Target, the gammaproteobacterial sulfurtransferase complex subunit TusC: MKSLAIVNSSAPFSSINDRESLDMLLANASYDRPVGLFFAGDGLYQILKSTDAQLTGHKDISKSYGLLELYDIEQIYLCQQSMNERGLTAEHFLIDGQMLSQKQWFDTLSQFDQVLNF

Starting minibinder: MRERLEKQIEAGISYYSGRMNESQKEEAYKALQKLVDSKPGVKTEKQVMDVRDEMMDIVEDIIANN

Modelled complex:
Amino acid sequence: MKSLAIVNSSAPFSSINDRESLDMLLANASYDRPVGLFFAGDGLYQILKSTDAQLTGHKDISKSYGLLELYDIEQIYLCQQSMNERGLTAEHFLIDGQMLSQKQWFDTLSQFDQVLNF
Amino acid sequence: MRERLEKQIEAGISYYSGRMNESQKEEAYKALQKLVDSKPGVKTEKQVMDVRDEMMDIVEDIIANN
């Protein structure tokens, strides 16, 4: 079955895109399609644990990421350069993902049959 | 090897997509496609990596010229 990579690069306060990307990921995983979830740019803010200045509209999305474990989604990747540019570390996130260098990002993403950017 | 280079375009766009508006993404896509078209003889992993480095330079230049 063809693999699908979903890339989230949009900020969470435009939440229509992040809901659609997660729904698509879970639907495809439920059909046993190999899936990978990638976060780059401002998309990293979608998975923050919490912040005193955090926008209130995205609290519900954090509960939805608990579904990743339920659906056995193990291919979760974070753009290291985007994290460095934003001062983020793995401890800021509510999910565990593999931090990818620039080279690893290109190599890993190129192995997927289809890529959808959100 | 051409198919692999085409997938590198998608990787490059996604890697930088949070730093580009839609006009810059379109410009980047066209520039990366032109780069790949200019390299019909790519056969080795080293050559693919060299093209990848060029892609990153092109996209970063587009971002810097915003």

All structures here are modeled, and every effect on binding is a prediction rather than a measurement.

## Step 1: R52→M

Binder R52, in helix 3, lies against target F106 and forms a salt bridge with D107, close to the like charge of K103. It seems from the modeling that R52→M is unfavorable to binding, so the starting design remains the running best. The variant has no reliable pose. Methionine is long but uncharged, so losing the salt bridge may cost more than is gained by relieving repulsion.

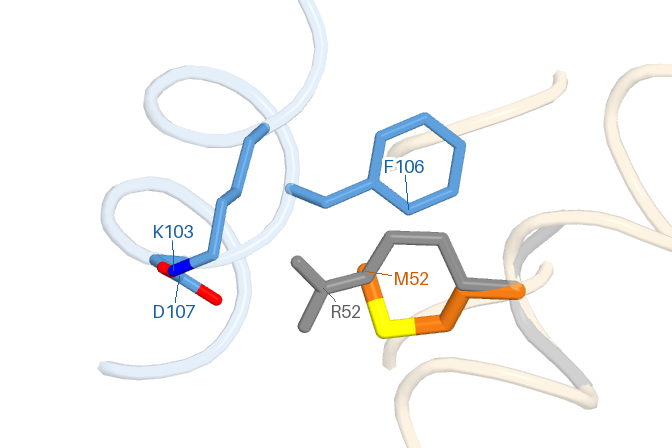
R52→M laid onto the earlier pose, with the old side chain gray, the new one orange, and target K103, F106 and D107 blue. Here and below, any dashes link polar atoms that lie close in one sampled model; the text follows the consensus of the predictions, so the two can differ.

## Step 2: Q8→M

Binder Q8, in helix 1, hydrogen-bonds to target S110. The Q8→M variant shows much better predicted binding and becomes the running best. M8 now packs against S110. Binder R4 gains packing and a hydrogen bond with the same serine, and binder K7 bonds to the backbone of target D113, although binder R19 loses its salt bridge to target E85. The flexible, nonpolar methionine may let this end of the helix sit more snugly.

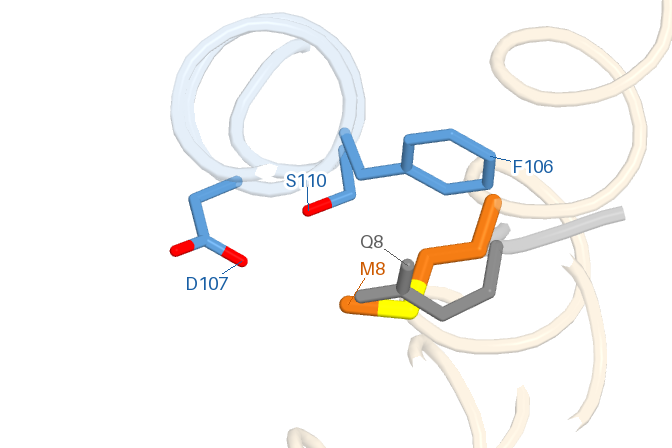
Q8→M with target F106, D107 and S110.

## Step 3: S14→I

Binder S14, in helix 1, hydrogen-bonds to target W105. In silico, S14→I should raise affinity, and it is carried forward. I14 rests against target V7 and N117, while binder E10 loses its hydrogen bond to N117 and binder A11 its contact with target F106. Burying a larger hydrophobic side chain against the target's strands probably outweighs these losses.

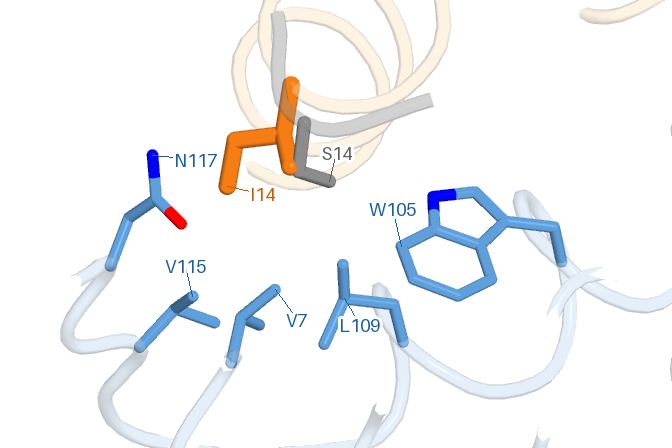
S14→I with target V7, W105, L109, V115 and N117.

## Step 4: R52→E

Binder R52 now lies along target K103, F106 and D107, retaining its salt bridge. Placed in the running best, R52→E appears strongly unfavorable to predicted binding and is dropped. No dependable pose emerges. Glutamate might have paired with K103, but repulsion from D107 is a plausible reason for the large penalty. Both replacements tried here remove the positive partner of D107.

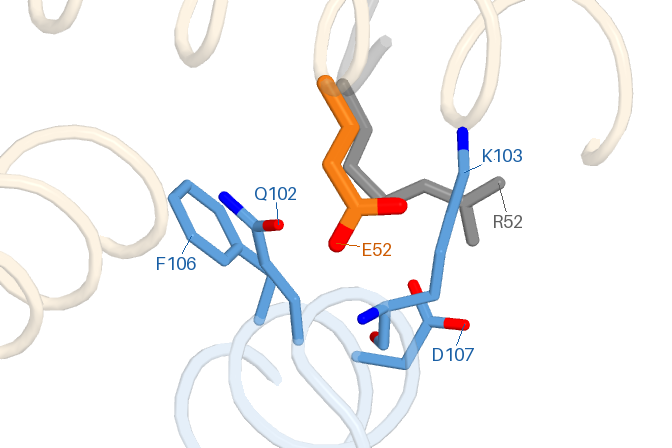
R52→E with target Q102, K103, F106 and D107.

## Step 5: A11→V

Binder A11, in helix 1, touches target L109 and hydrogen-bonds through its backbone to target W105. The A11→V variant shows much poorer computed binding and is discarded. V11 contacts target F106, L109 and S110, but the hydrogen bond disappears, as does the packing of binder E10 on target V115 and binder M55 on target F106. The branched side chain may wedge apart a closely fitting interface.

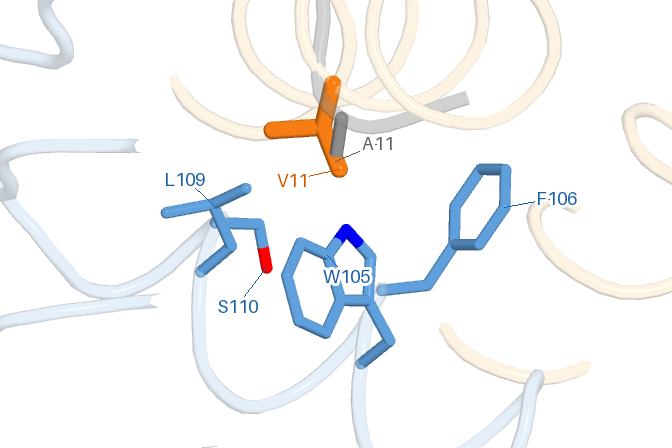
A11→V with target W105, F106, L109 and S110.

## Step 6: E3→P + K43→R + V48→L

Binder E3 in helix 1, K43 in a loop and V48 in helix 3 make no persistent target contact. In silico, the three mutations together should raise affinity, and all enter the running best. The new residues also stay off the target, while binder R4 gains contact with target Q111 and binder K7 loses contact with target F112. These shifts do not clearly explain the gain, and no single mutation can be credited.

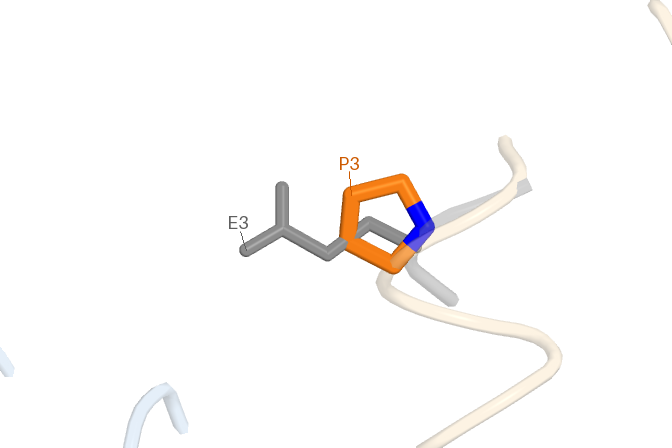
E3→P, with no target residue near enough to draw.

## Step 7: Y29→R

Binder Y29, in helix 2, has no stable contact with the target. It seems that Y29→R is inconsequential for predicted binding, and it is not kept. Arginine also finds no partner, and a new contact between binder M8 and target F106 brings no evident benefit.

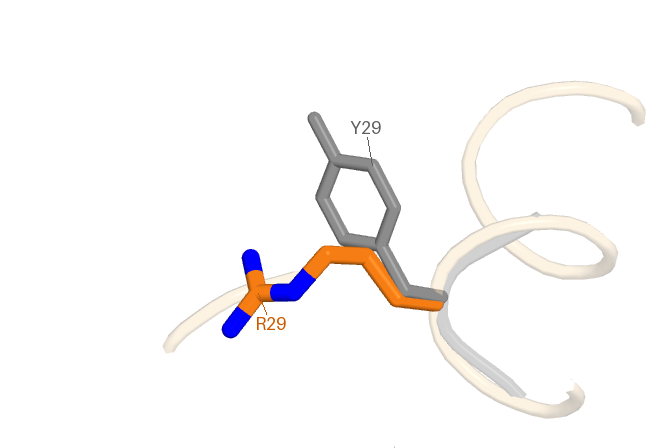
Y29→R, with no target residue in drawing range.

## Step 8: R4→F + I14→A + E45→N

Binder R4, in helix 1, hydrogen-bonds to target S110 and the D107 backbone and packs against S110 and Q111. Binder I14 meets target V7 and N117, whereas binder E45, in helix 3, has no lasting contact. The triple variant shows far poorer predicted binding and is set aside. It cannot be placed with confidence. Losing arginine's hydrogen bonds and isoleucine's bulk could both contribute, but the effects are not separated.

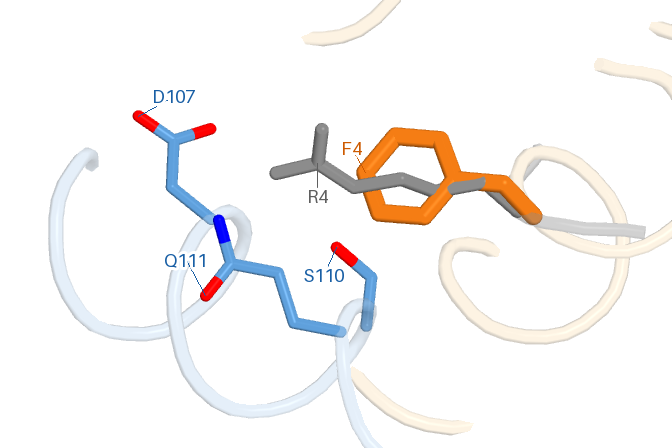
R4→F laid onto the earlier pose, with target D107, S110 and Q111.

## Step 9: D61→A

Binder D61, in helix 3, does not steadily engage the target. In silico, D61→A should not appreciably alter affinity, and the running best stands. Alanine makes no contact either, suggesting that the interface does not depend on this charge.

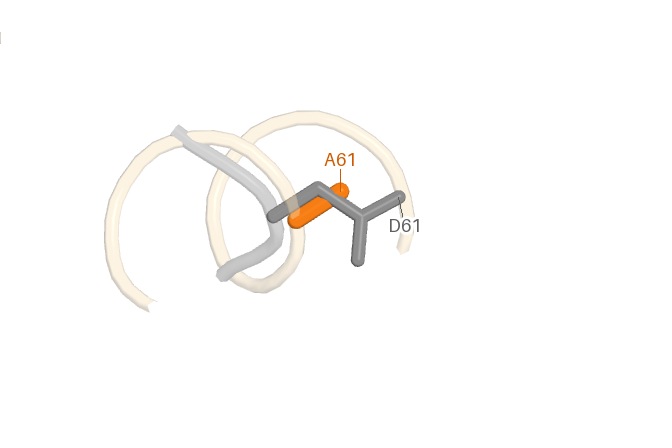
D61→A, with no target residue close enough to show.

## Step 10: S17→A

Binder S17, in helix 1, hydrogen-bonds to target S9 in the starting design but has no regular partner in the running best. S17→A seems inconsequential for modeled binding and is not retained. A17 likewise lacks a partner, so the hydroxyl probably contributes little at this stage.

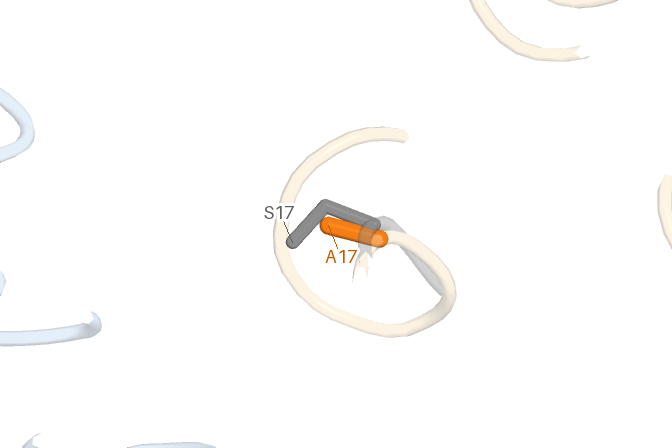
S17→A, with no target residue near enough to appear.

## Step 11: L5→M

Binder L5, in helix 1, makes no sustained target contact. The L5→M variant shows essentially unchanged predicted binding, so leucine stays. Methionine also remains off the target, and its similar size and hydrophobicity presumably disturb little.

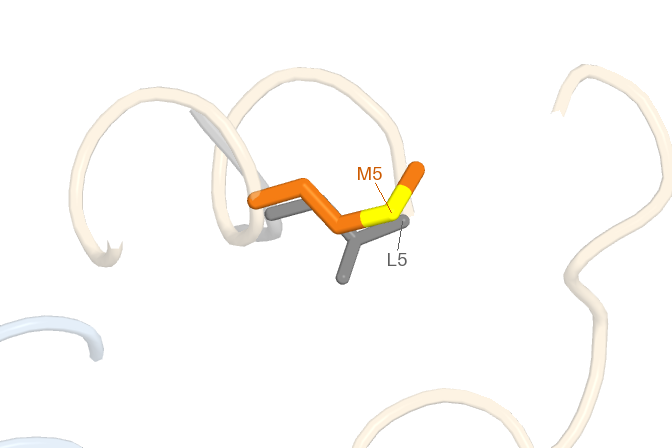
L5→M, with the target outside drawing range.

## Step 12: R4→T + K7→H + Y15→H

All three binder positions lie in helix 1. R4 engages target D107, S110 and Q111, while K7 lies against target S110 and D113 and bonds to the D113 backbone. Y15 nestles among target C79, Q81, Q102, W105 and F106. In silico, the combination should sharply lower affinity, and it is rejected. The resulting pose is uncertain. Shorter side chains may miss the backbone hydrogen bonds, and histidine may fill the tyrosine site poorly, but individual contributions are unknown.

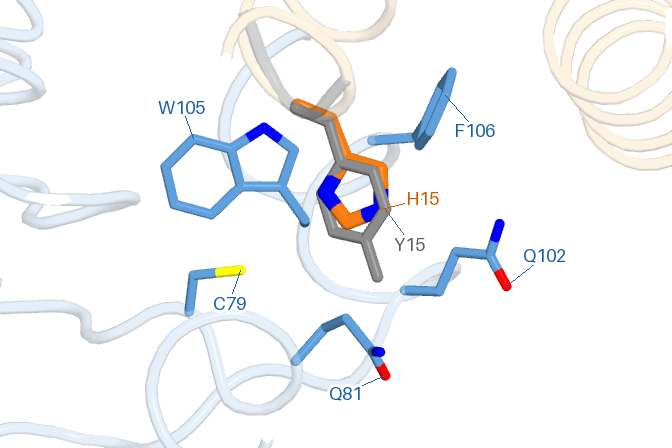
Y15→H laid onto the earlier pose, with target C79, Q81, Q102, W105 and F106.

## Step 13: K30→R

Binder K30, in helix 2, has no consistent target partner. It seems that K30→R, placed in the running best, makes little difference to predicted binding, and it is not adopted. Arginine keeps the charge and adds no contact, which probably explains the tolerance.

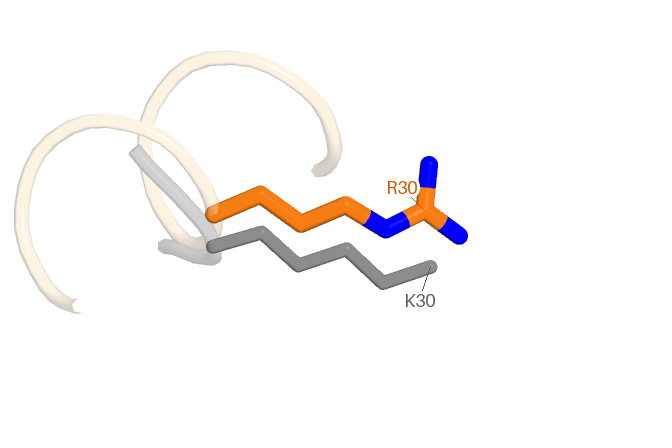
K30→R, with no target residue close enough to draw.

## Step 14: R4→F + K7→R + D53→N

Binder R4 and K7 bond to the target backbone at D107 and D113, respectively, and both touch target S110. Binder D53, in helix 3, only grazes target K103. The combined variant shows much poorer computed binding and is dropped. No trustworthy pose is obtained. As in step 8, phenylalanine cannot supply the hydrogen bonds of R4, making it a suspect, although neither step isolates it.

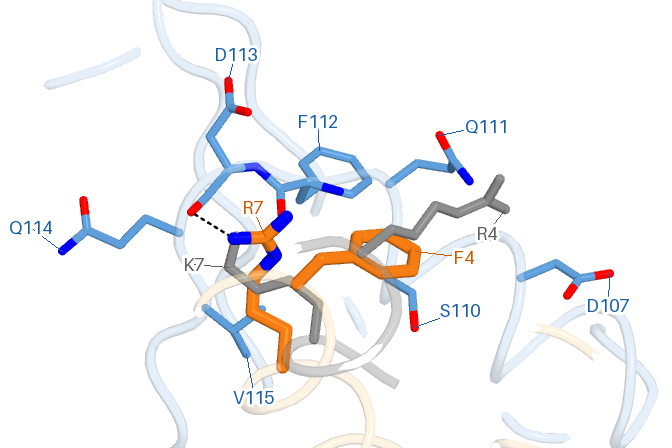
K7→R and R4→F with target residues including D107, S110, Q111 and D113.

## Step 15: E10→K + A11→V + R52→E

Binder E10, in helix 1, brushes target V115. Binder A11 meets target W105 and L109, and binder R52 spans target K103, F106 and D107. In silico, these mutations should greatly lower affinity, and none is kept. The pose is unresolved. A11→V and R52→E each carry a large penalty alone and could account for this one, leaving the effect of E10→K unknown.

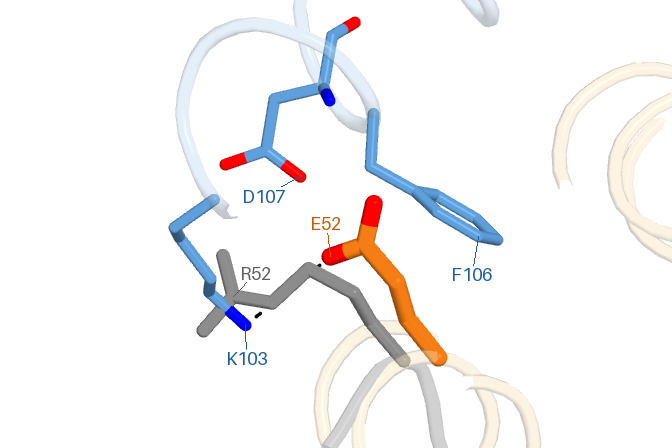
R52→E with target K103, F106 and D107.

## Step 16: K34→R

Binder K34, in helix 2, forms no lasting contact with the target. K34→R appears inconsequential for predicted binding, and lysine is retained. R34 is similarly unengaged, consistent with a conservative exchange outside the interface.

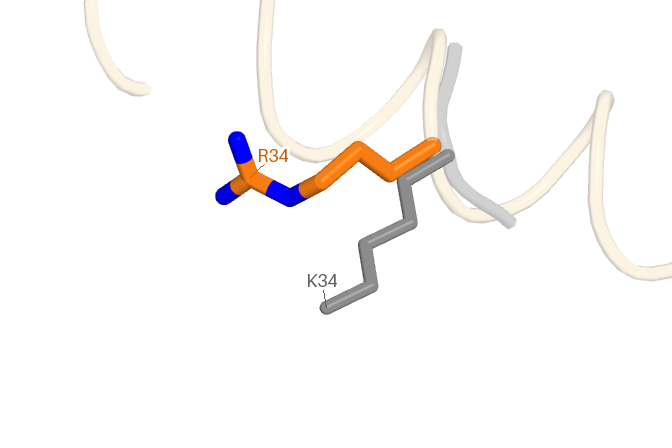
K34→R, with no target residue within drawing distance.

## Step 17: E10→R + D53→Y + M56→N

Binder E10 and D53 lightly touch target V115 and K103, respectively, while binder M56, in helix 3, packs against target Q102, K103 and F106. This variant shows far poorer modeled binding and is discarded. Its placement is unreliable. Short, polar asparagine may cover F106 poorly, although the other two mutations could also contribute.

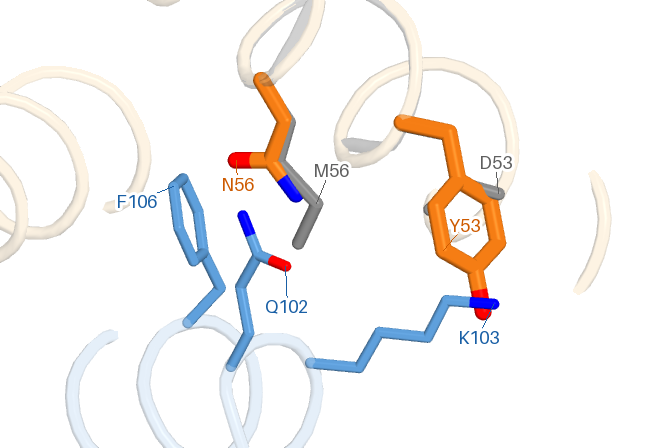
M56→N and D53→Y laid onto the earlier pose, with target Q102, K103 and F106.

## Step 18: M56→L

Binder M56, resting on target Q102, K103 and F106, is now mutated alone. In silico, M56→L should lower affinity, so methionine stays. Leucine touches the same residues, and binder D53 even gains a salt bridge to target K103, so the contacts do not explain the loss. Methionine's flexible, unbranched chain may simply fit this surface better.

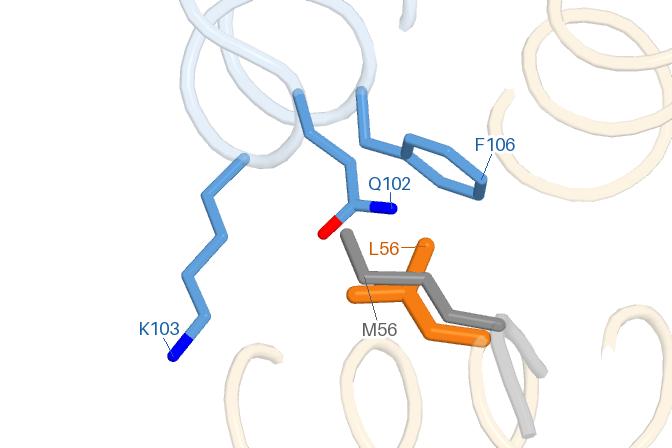
M56→L with target Q102, K103 and F106.

## Final design

The best design overall carries E3→P + Q8→M + S14→I + K43→R + V48→L. It has a confidently modeled interface and is predicted to bind far better than the starting design.

Final sequence: MRPRLEKMIEAGIIYYSGRMNESQKEEAYKALQKLVDSKPGVRTEKQLMDVRDEMMDIVEDIIANN

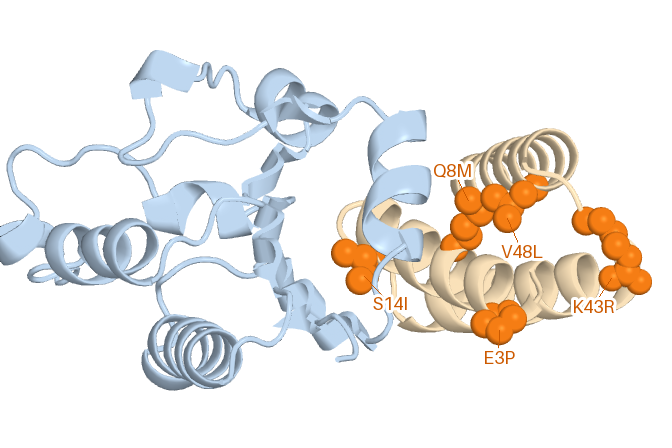
The final complex, with the target pale blue, the binder pale orange and side chains that differ from the start as orange spheres.

## What the predictions favor

The predictions favor a binder that covers the TusC helix around W105, F106 and S110 with its own helices 1 and 3. In helix 1, single mutations support methionine at position 8 against target S110, a small alanine at 11 beside target W105 and L109, and hydrophobic isoleucine at 14 against target V7 and N117. In helix 3, they support arginine at 52, pairing with target D107, and flexible methionine at 56 over target F106.

The long hydrogen-bond donors R4 and K7 and the aromatic Y15 of the binder also appear worth keeping, although they are changed only in combinations. Binder Y16 and E60 bond to target Q102, and binder M55 touches target F106, but these positions are untested.

The predictions disfavor valine's extra bulk at binder position 11, removal or reversal of the charge at 52, and leucine at 56. Single mutations at positions without target contacts change little, although one combination of such mutations improves predicted binding.